Researcher: The target is 3-deoxy-D-manno-octulosonate 8-phosphate phosphatase from Ignavibacteria: MKNELLKILSDVKLFLFDLDGVLIHNEDLTDSQTKLVIEEIKNFSNELSVLGLKFGIVTARNKDELITELEKSGNIILIHSTLEKVNAVTELLDRLKLNFSNVFYAGDEVLDLPLLSKVGFSASPSWAKRDVKRSVKYIFKGNNIKSILSELLDALKNIRN

The starting design is a 63-residue minibinder: MTYREKADAFLVKNYGDVESFELLSIEDDPEREKGKALYEFKKDGSEYLIVKSGDDLSIIYLN

Structure prediction before any mutation:
Amino acid sequence: MKNELLKILSDVKLFLFDLDGVLIHNEDLTDSQTKLVIEEIKNFSNELSVLGLKFGIVTARNKDELITELEKSGNIILIHSTLEKVNAVTELLDRLKLNFSNVFYAGDEVLDLPLLSKVGFSASPSWAKRDVKRSVKYIFKGNNIKSILSELLDALKNIRN
Amino acid sequence: MTYREKADAFLVKNYGDVESFELLSIEDDPEREKGKALYEFKKDGSEYLIVKSGDDLSIIYLN
């Protein structure tokens, strides 16, 4: 990650991710695959918490078994049932007393473009829509959730050293 | 249907009831800007904000 991006990342306090197409890439996950994804998300949230950083998910998905399990983690902020992500995140930021400059967001679809355009650090996975990849500050190199989250954690630990 | 009635129905739809949620605050103005919290609830130590999302509602779980 370039030094200019590391400077922007150093101002981030809230790490937001879209769920579908970012944190989960396959809609037909088995129960065991779903448990592995949930565990990877929980581990990442715990790593951020150790660094004094907040983690959340912003999804248009309605509440289901996956969101229910994520709520039980106890340290994941969840915004669900929303198609107007900027509005929902704006209310969250007011509650946390943060600005959009303090926000990282990773998205993959055209629906994400309004929020991606407002956040201080915008990112996408490599499999995101072309219009999304062209609009973000950073495209993750990894091809799965574990590699994407590790890539981000490595950057965060580099800043703190 | 009032926004309070919509919020209660939304809690039933997503969480199965409304009676286990403690209402903390109300900002019930139908002319409010999108994304502003309409209702703040608490359940089991967790906070929930129900906000306007177009013609529908969405929720922020703050844990």
């Amino acid at each position: 990650m370039k030094n200019e991006l590391l400077k922007i990342l150093s101002d981030v306090k809230l790490f937001l991710f879209d769920l579908d197409g970012v944190l989960i890439h396959n809609e037909d996950l088995t129960d065991s695959q779903t448990k592995l994804v949930i565990e990877e998300i929980k581990n990442f949230s715990n790593e951020l918490s150790v660094l004094g950083l907040k983690f959340g998910i912003v999804t248009a998905r309605n509440k289901d078994e996956l969101i229910t399990e994520l709520e039980k983690s106890g340290n994941i902020i969840l915004i669900h049932s929303t198609l107007e992500k900027v509005n929902a995140v704006t209310e969250l930021l007011d509650r946390l007393k943060l600005n959009f400059s303090n926000v990282f967001y990773a998205g993959d679809e055209v629906l994400d473009l309004p929020l991606l355009s407002k956040v201080g650090f915008s990112a996408s996975p490599s499999w995101a829509k072309r219009d999304v990849k062209r609009s973000v500050k950073y495209i993750f190199k990894g091809n799965n959730i574990k590699s994407i989250l590790s890539e981000l954690l490595d950057a965060l630990k580099n800043i703190r050293n | 249907m009032t926004y309070r009635e919509k919020a209660d129905a939304f809690l039933v739809k997503n969480y199965g009831d409304v009676e286990s949620f403690e209402l903390l605050s109300i900002e019930d103005d139908p002319e409010r800007e999108k994304g502003k919290a309409l209702y703040e609830f608490k359940k089991d130590g967790s906070e929930y904000l129900i906000v306007k999302s177009g013609d529908d509602l969405s929720i922020i779980y703050l844990n």

How does it sit?

Modeller: Its fourth strand pairs with a target strand, binder Ile59 and Tyr61 making backbone hydrogen bonds to target His80 and Leu78. Its first helix meets target Lys63 and Glu71, while its sheet lies against the target helix carrying Glu91 and Arg95. All structures and binding outcomes here are computed, with no measurements behind them.

Researcher: Binder Asn14 contacts target Lys63, Tyr15 hydrogen-bonds to target Glu71 and His80, and Ser53 grazes target Glu84. Is N14T+Y15W+S53K harmful or helpful?

Modeller: Harmful, by prediction. The binder can no longer be placed reliably. Losing the tyrosine's hydrogen bonds may matter, but the three mutations cannot be separated.

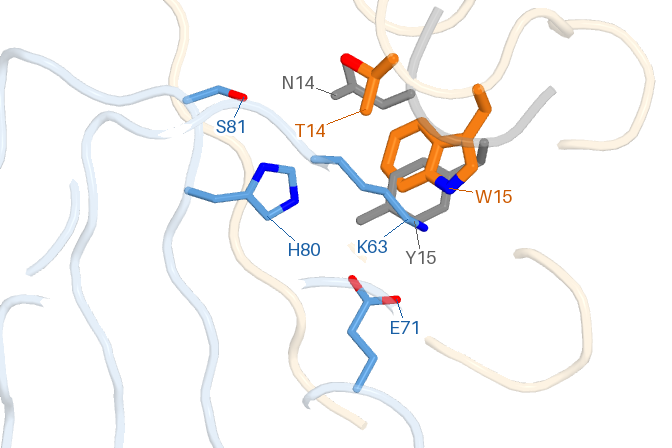
Y15W and N14T near target Lys63, Glu71, His80 and Ser81, with old side chains gray, new ones orange and target residues blue. Each close-up shows one of several predicted models, with close polar atoms joined by dashes; the text counts only contacts that most of the models share.

Researcher: Binder Ala37 and Asp56 have no lasting contact with the target. After A37L+D56N, does the binder attach better than the start?

Modeller: Yes, it is predicted to attach better, and this becomes the working design. Leu37 stays off the interface, Asn56 brushes target Leu83, and binder Ser53 gains a hydrogen bond to the target's Glu84 backbone. Removing a negative charge near that glutamate may help, though neither mutation is tested alone.

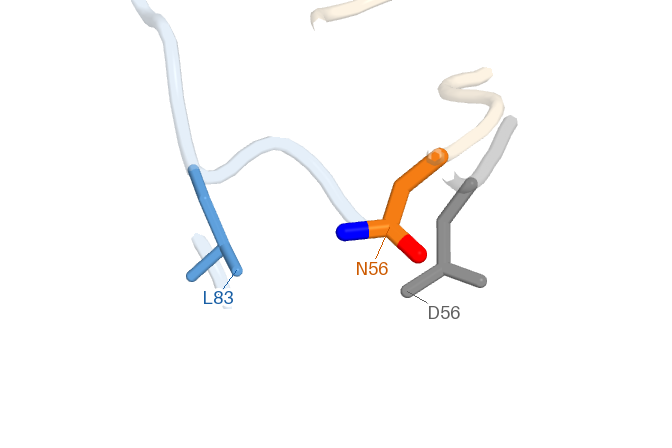
D56N beside target Leu83.

Researcher: Binder Arg32 and Glu33 are off the interface, and Leu57 just reaches target Ser81. With R32I+E33L+L57I, is binding tightened or loosened?

Modeller: Loosened, by the look of the prediction. Only Ile57 reaches the target, skimming Ser81 and Thr82. Binder Ser58 gains a hydrogen bond to target Thr82, but Ser53 and Gly54 lose theirs to target Glu84, and Ile60 leaves target Glu91. The sheet may be seated differently.

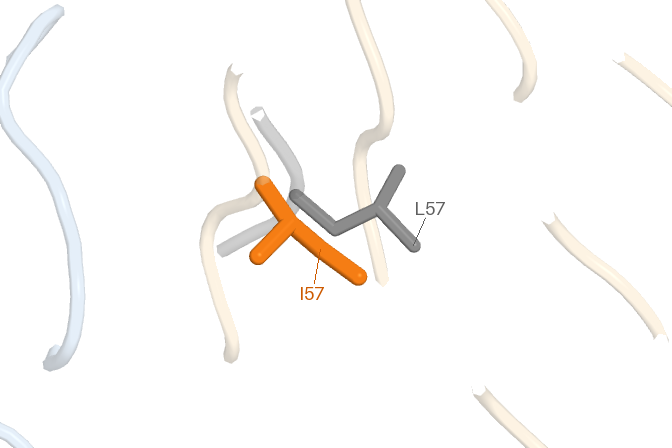
L57I, with no target residue close enough to draw.

Researcher: Binder Ile60 rests against target Ile79, Glu91 and Leu92. Explain briefly how I60V changes binding.

Modeller: It erodes predicted binding. Valine keeps target Ile79 and Leu92 but misses Glu91. Being one carbon smaller, it probably fills this largely hydrophobic space less well.

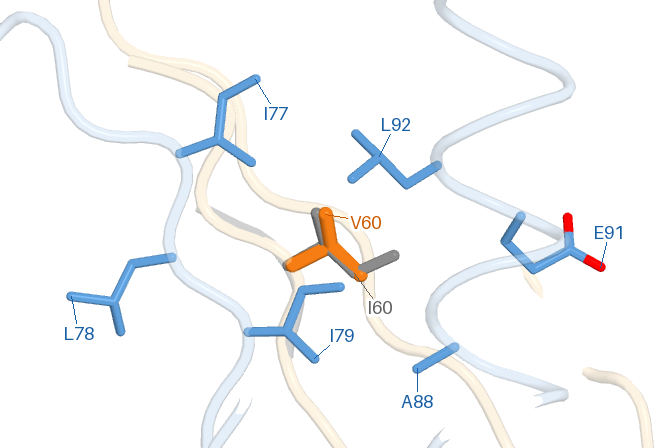
I60V among target Ile79, Ala88, Glu91 and Leu92.

Researcher: Binder Val18 sits in a loop without a target partner. Would V18A outcompete the working design?

Modeller: Plausibly not; they are modelled as evenly matched, and valine stays. Alanine has no partner either. The contacts of binder Gly54 with target Glu84 and binder Ile60 with target Glu91 lapse, suggesting that neither is decisive.

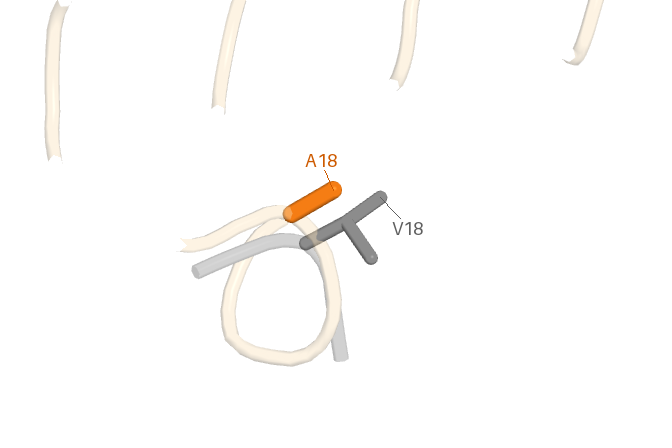
V18A, with no target residue within drawing range.

Researcher: Binder Lys34 has no steady partner, while Glu40 forms a salt bridge with target Arg95. Claim: K34Q+E40R binds better than the working design. Agree or disagree?

Modeller: Disagree; it is predicted to bind worse. Neither new residue engages the target, and binder Leu49 also loses Arg95. Putting a positive charge near that arginine is the likely cost, though K34Q may contribute.

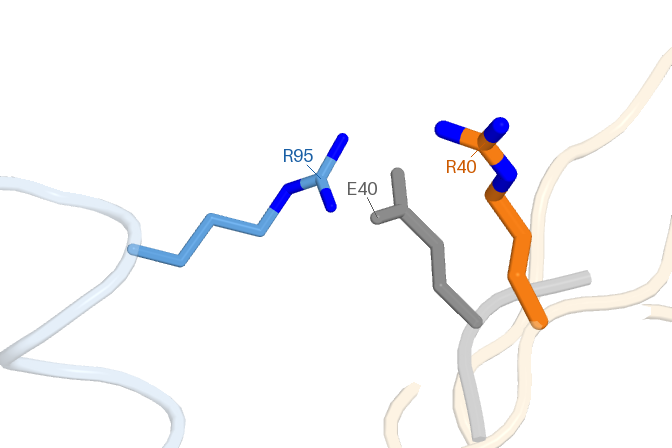
E40R with target Arg95.

Researcher: Binder Tyr3 and Leu37 lie off the interface, and Ser53 hydrogen-bonds to the target's Glu84 backbone. Is Y3F+L37A+S53A harmful or helpful?

Modeller: Very helpful, the prediction says, and it becomes the working design. Phe3 and the restored Ala37 make no lasting contact, while Ala53 nestles against target Glu84 and Asn87. Binder Asn56 settles onto target Leu83 and Glu84, and binder Leu38 onto target Arg95, although some contacts go, including binder Glu40's salt bridge. A small nonpolar residue at 53 may allow a closer fit, but the credit belongs to the set.

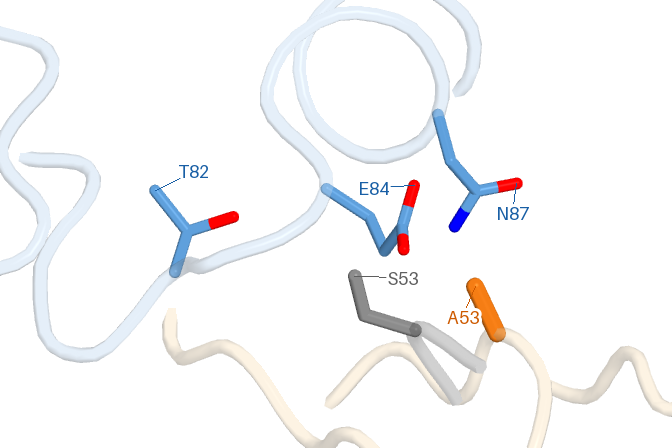
S53A near target Thr82, Glu84 and Asn87.

Researcher: Binder Tyr15 lies against target Lys63 and Glu71 and hydrogen-bonds to Glu71 and His80. After Y15K, does the binder attach better?

Modeller: No, it is expected to attach far less well. Lysine finds no stable partner, and binder Phe10, Asn14 and Leu38 lose packing too. The tyrosine seems to anchor the first helix.

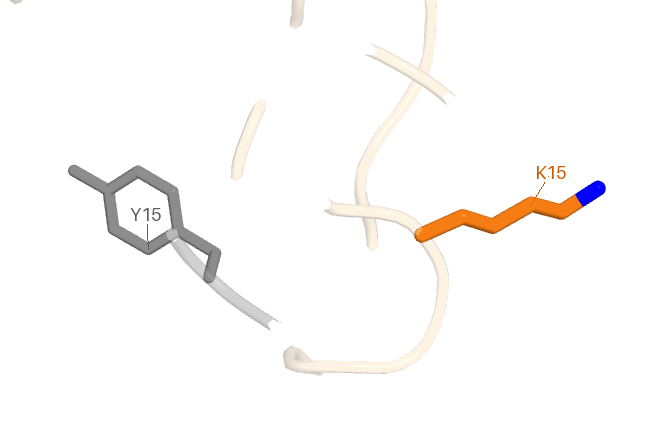
Y15K, with the old binder laid onto the new pose and no target residue near enough to draw.

Researcher: Binder Val51 touches target Glu91, Ala53 touches target Glu84 and Asn87, and Ser58 hydrogen-bonds to target Thr82. With V51R+A53N+S58Y, is binding tightened or loosened?

Modeller: Greatly loosened, as computed. No dependable bound arrangement emerges. All three side chains grow, so they may crowd a closely fitting surface.

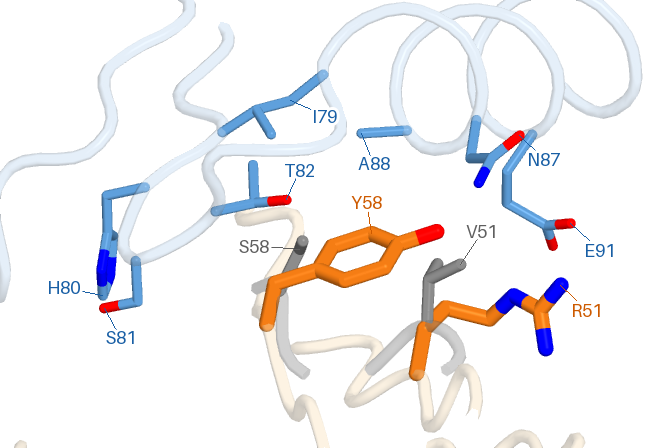
S58Y and V51R near target Thr82, Asn87, Ala88 and Glu91.

Researcher: Binder Ser58 both packs against and bonds to target Thr82. What does S58Q alone do?

Modeller: It sharply erodes modelled binding. Glutamine keeps those contacts and reaches target Ala88, and binder Asn63 gains target Gly74. However, binder Phe10, Ala53 and Asn56 lose target Ser81, Asn87 and Glu84, respectively. The longer side chain probably props the surfaces apart.

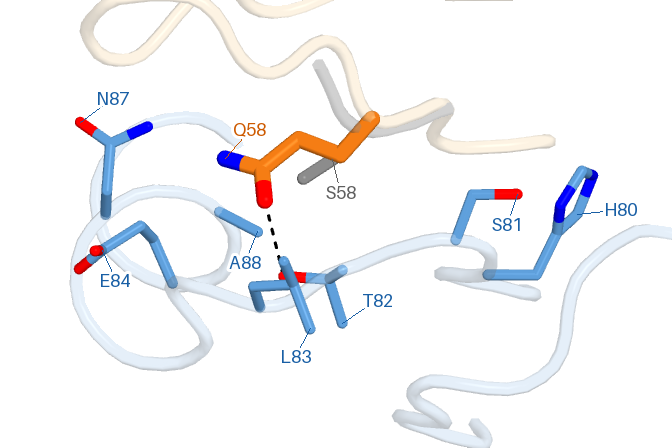
S58Q among target Ser81, Thr82, Asn87 and Ala88.

Researcher: Binder Lys36 now forms salt bridges with target Glu91 and Asp94, and Ile59 pairs with and leans on target His80. Would K36W+I59F outcompete the working design?

Modeller: No, it is predicted to lose by a wide margin. Phe59 keeps the same contacts, while Trp36 lies against target Glu91 and Arg95 with no charge to offer. Binder Leu38 and Glu47 lose Arg95, and Asn14 loses its bond to target Lys63. The missing salt bridges are a plausible cause, though the added bulk may also count.

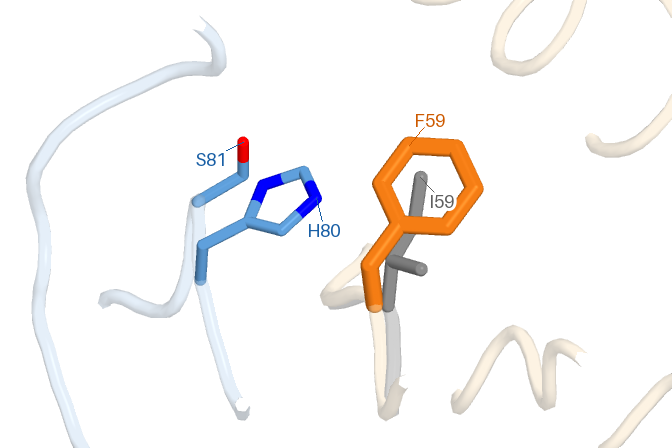
I59F beside target His80 and Ser81.

Researcher: Y15R replaces the binder tyrosine that contacts target Lys63, Glu71 and His80. Claim: this makes a better binder. Agree or disagree?

Modeller: Disagree; its computed binding is far worse. Like lysine, arginine holds no contact, and binder Phe10 and Asn14 lose packing. Binder Asn63 also loses its bond to target Ile76. A flexible positive side chain apparently cannot replace the ring, even with a target glutamate available.

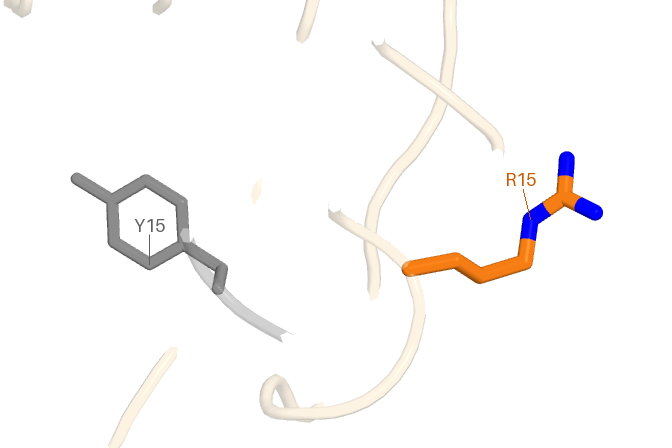
Y15R, with the old binder overlaid on the new pose and no target residue in drawing range.

Researcher: Binder Asn14 bonds through its backbone to target Lys63, Tyr15 bridges target Glu71 and His80, and Leu49 now grazes target Glu91. Is N14H+Y15I+L49M harmful or helpful?

Modeller: Harmful, according to the prediction. His14 shifts to target Asn62, Ile15 keeps only target Lys63, and Met49 lies against target Glu91 and Arg95. That extra packing seemingly cannot repay the hydrogen bonds lost at binder positions 14, 15 and 63.

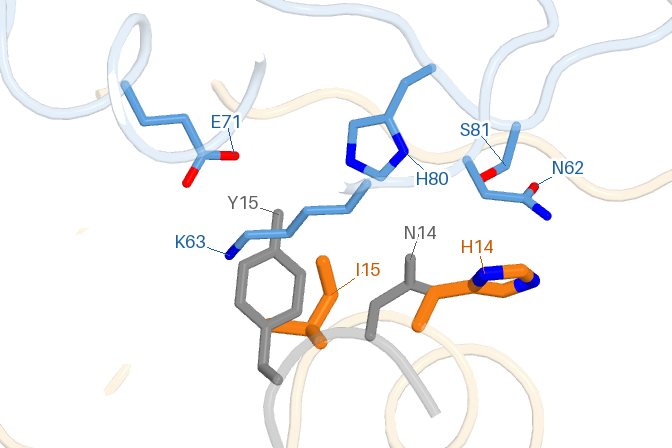
Y15I and N14H near target Asn62, Lys63, Glu71 and His80.

Researcher: Binder Asn14 meets target Lys63, Ala53 meets target Glu84 and Asn87, and Ile59 meets target His80. After N14Y+A53Q+I59T, does the binder attach better?

Modeller: No, far less well in the model. Each position keeps its partners, Tyr14 adds target Asn62, and Gln53 hydrogen-bonds to target Asn87. Elsewhere, binder Phe10 gains target His80, but Asn56 loses target Glu84 and Ser58 its bond to target Thr82. These mixed changes do not readily explain so large a drop.

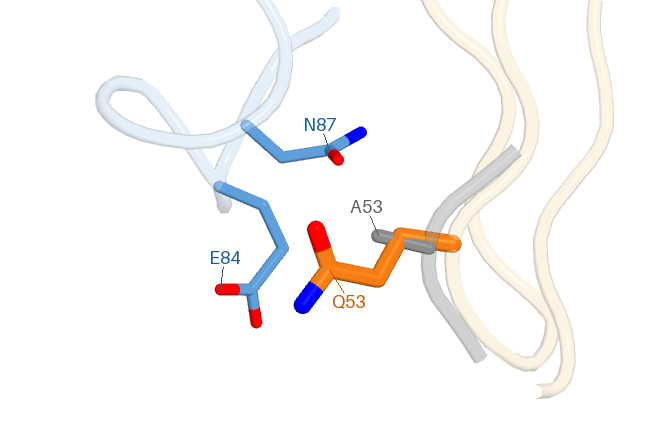
A53Q beside target Glu84 and Asn87.

Researcher: Binder Asn14 and Tyr15 both lean on target Lys63, and the tyrosine bonds to target Glu71 and His80. With N14S+Y15F, is binding tightened or loosened?

Modeller: Much loosened, going by the prediction. Ser14 scarcely reaches target Lys63, Phe15 touches only that residue, and binder Asn63 loses its bond to target Ile76. Phenylalanine lacks only the hydroxyl, which suggests that group matters, although N14S may share the blame.

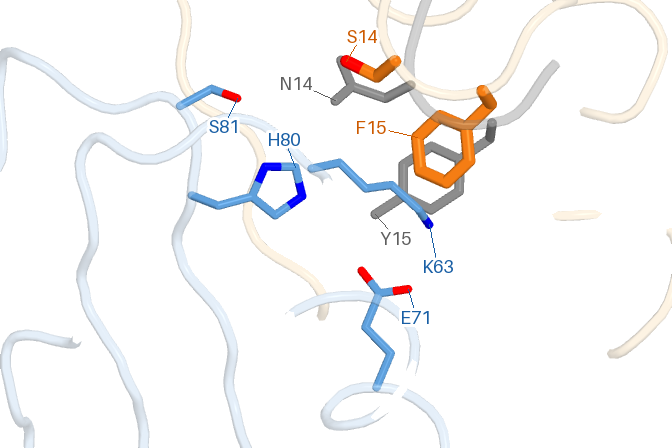
Y15F and N14S near target Lys63, Glu71, His80 and Ser81.

Researcher: Besides its strand pairing, binder Tyr61 lies against target Glu71 and Leu78 and bonds to the Glu71 backbone. Explain briefly how Y61N changes binding.

Modeller: It boosts predicted binding and joins the working design. Asn61 gives up the ring's packing, keeps the backbone pairing with target Leu78 and hydrogen-bonds to Glu71, while binder Asn63 gains contact with target Gly74. A compact polar residue may let the end of the strand lie closer.

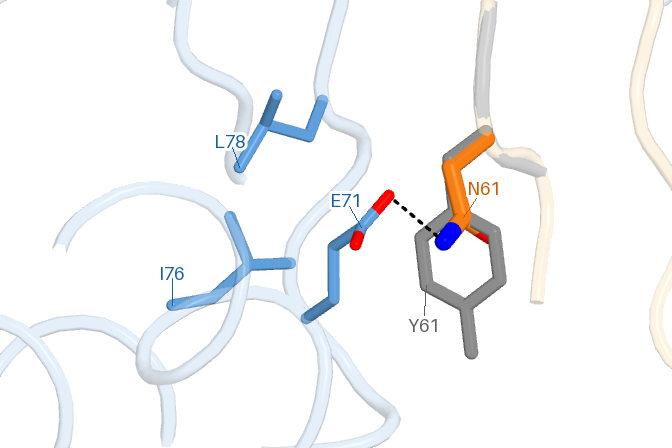
Y61N near target Glu71, Ile76 and Leu78.

Researcher: Binder Ile59 has both a backbone bond and packing with target His80. Would I59H outcompete the working design?

Modeller: No, it is expected to lose heavily, and its position on the target becomes uncertain. A polar ring may support this stretch of paired strand poorly compared with branched, hydrophobic isoleucine.

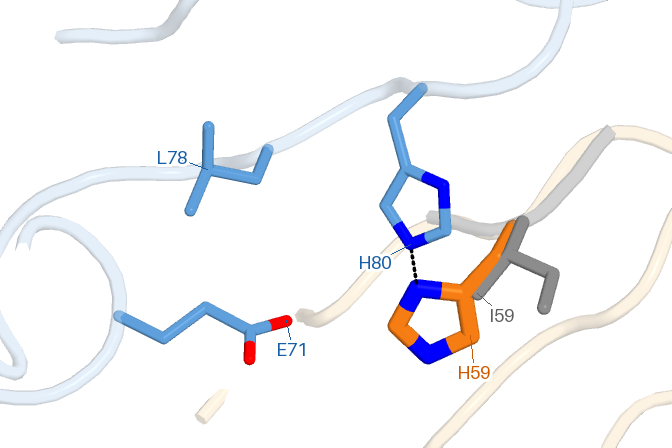
I59H near target Glu71, Leu78 and His80.

Researcher: The binder's terminal Asn63 touches target Gly74 and hydrogen-bonds to the target's Ile76 backbone. Claim: N63T binds better. Agree or disagree?

Modeller: Disagree; it is modelled as binding worse. Threonine only skims target Gly74, Asn75 and Ile76. Binder Asn56 gains bonds to the target backbone at Ser81 and Leu83, but these apparently do not make up for the terminal amide.

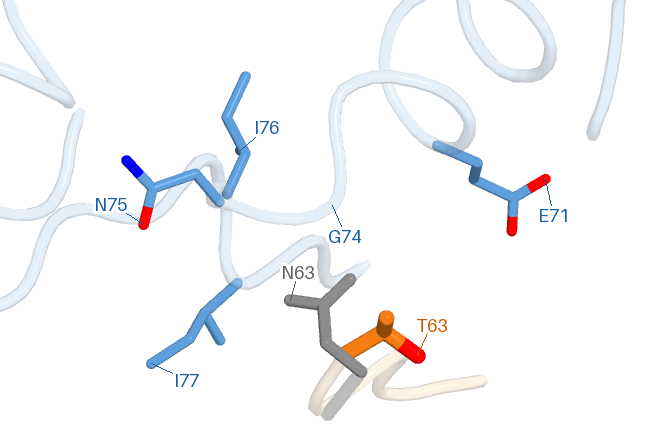
N63T near target Gly74, Asn75 and Ile76.

Researcher: Binder Lys36 pairs its charge with target Glu91 and Asp94, and binder Glu47 with target Arg95. Is K36L+E47F harmful or helpful?

Modeller: Very harmful, as predicted. Leu36 merely rests on target Glu91, and Phe47 finds no partner. Binder Asn56 gains a bond to the target's Leu83 backbone, but the charged target helix seems to need complementary charges more.

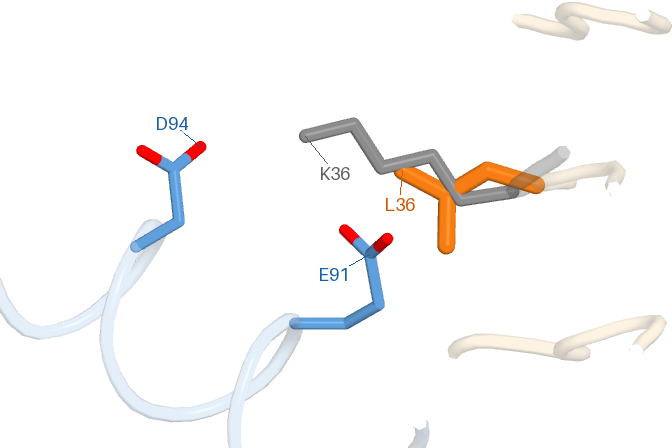
K36L beside target Glu91 and Asp94.

Researcher: Which design is best overall?

Modeller: The one carrying Y3F+S53A+D56N+Y61N relative to the start: MTFREKADAFLVKNYGDVESFELLSIEDDPEREKGKALYEFKKDGSEYLIVKAGDNLSIINLN

It is predicted to bind far better than the starting design, and its interface is modelled with confidence.

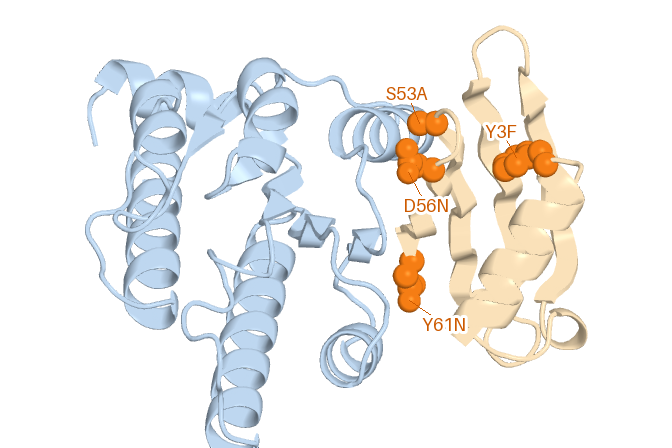
The final complex, with the target pale blue, the binder pale orange and side chains that differ from the start as orange spheres.

Researcher: What does this target want from a binder?

Modeller: The predictions favor a binder strand paired with target Leu78 and His80. Along it, they prefer a small serine at 58 for target Thr82, isoleucine at 59 against His80, isoleucine at 60 against target Ile79 and Leu92, and compact asparagine at 61 for target Glu71. Just beyond, asparagine at 63 reaches the target's Ile76 backbone.

On one side, they favor binder Asn14 against target Lys63, with Tyr15 bridging target Glu71 and His80. On the other, they favor matched charges: binder Lys36 for target Glu91 and Asp94, and binder Glu47 for target Arg95. Alanine at 53 and neutral asparagine at 56 appear to suit the target loop around Glu84, though the evidence for 14, 36, 47, 53 and 56 comes only from combined mutations.

They disfavor replacing binder Tyr15, trading salt bridges for hydrophobic groups, enlarging 58, putting histidine at 59, or shortening 60 or 63. Added bulk at 51 and 53 is also suspect, since a larger side chain can gain a contact of its own while its neighbours lose theirs.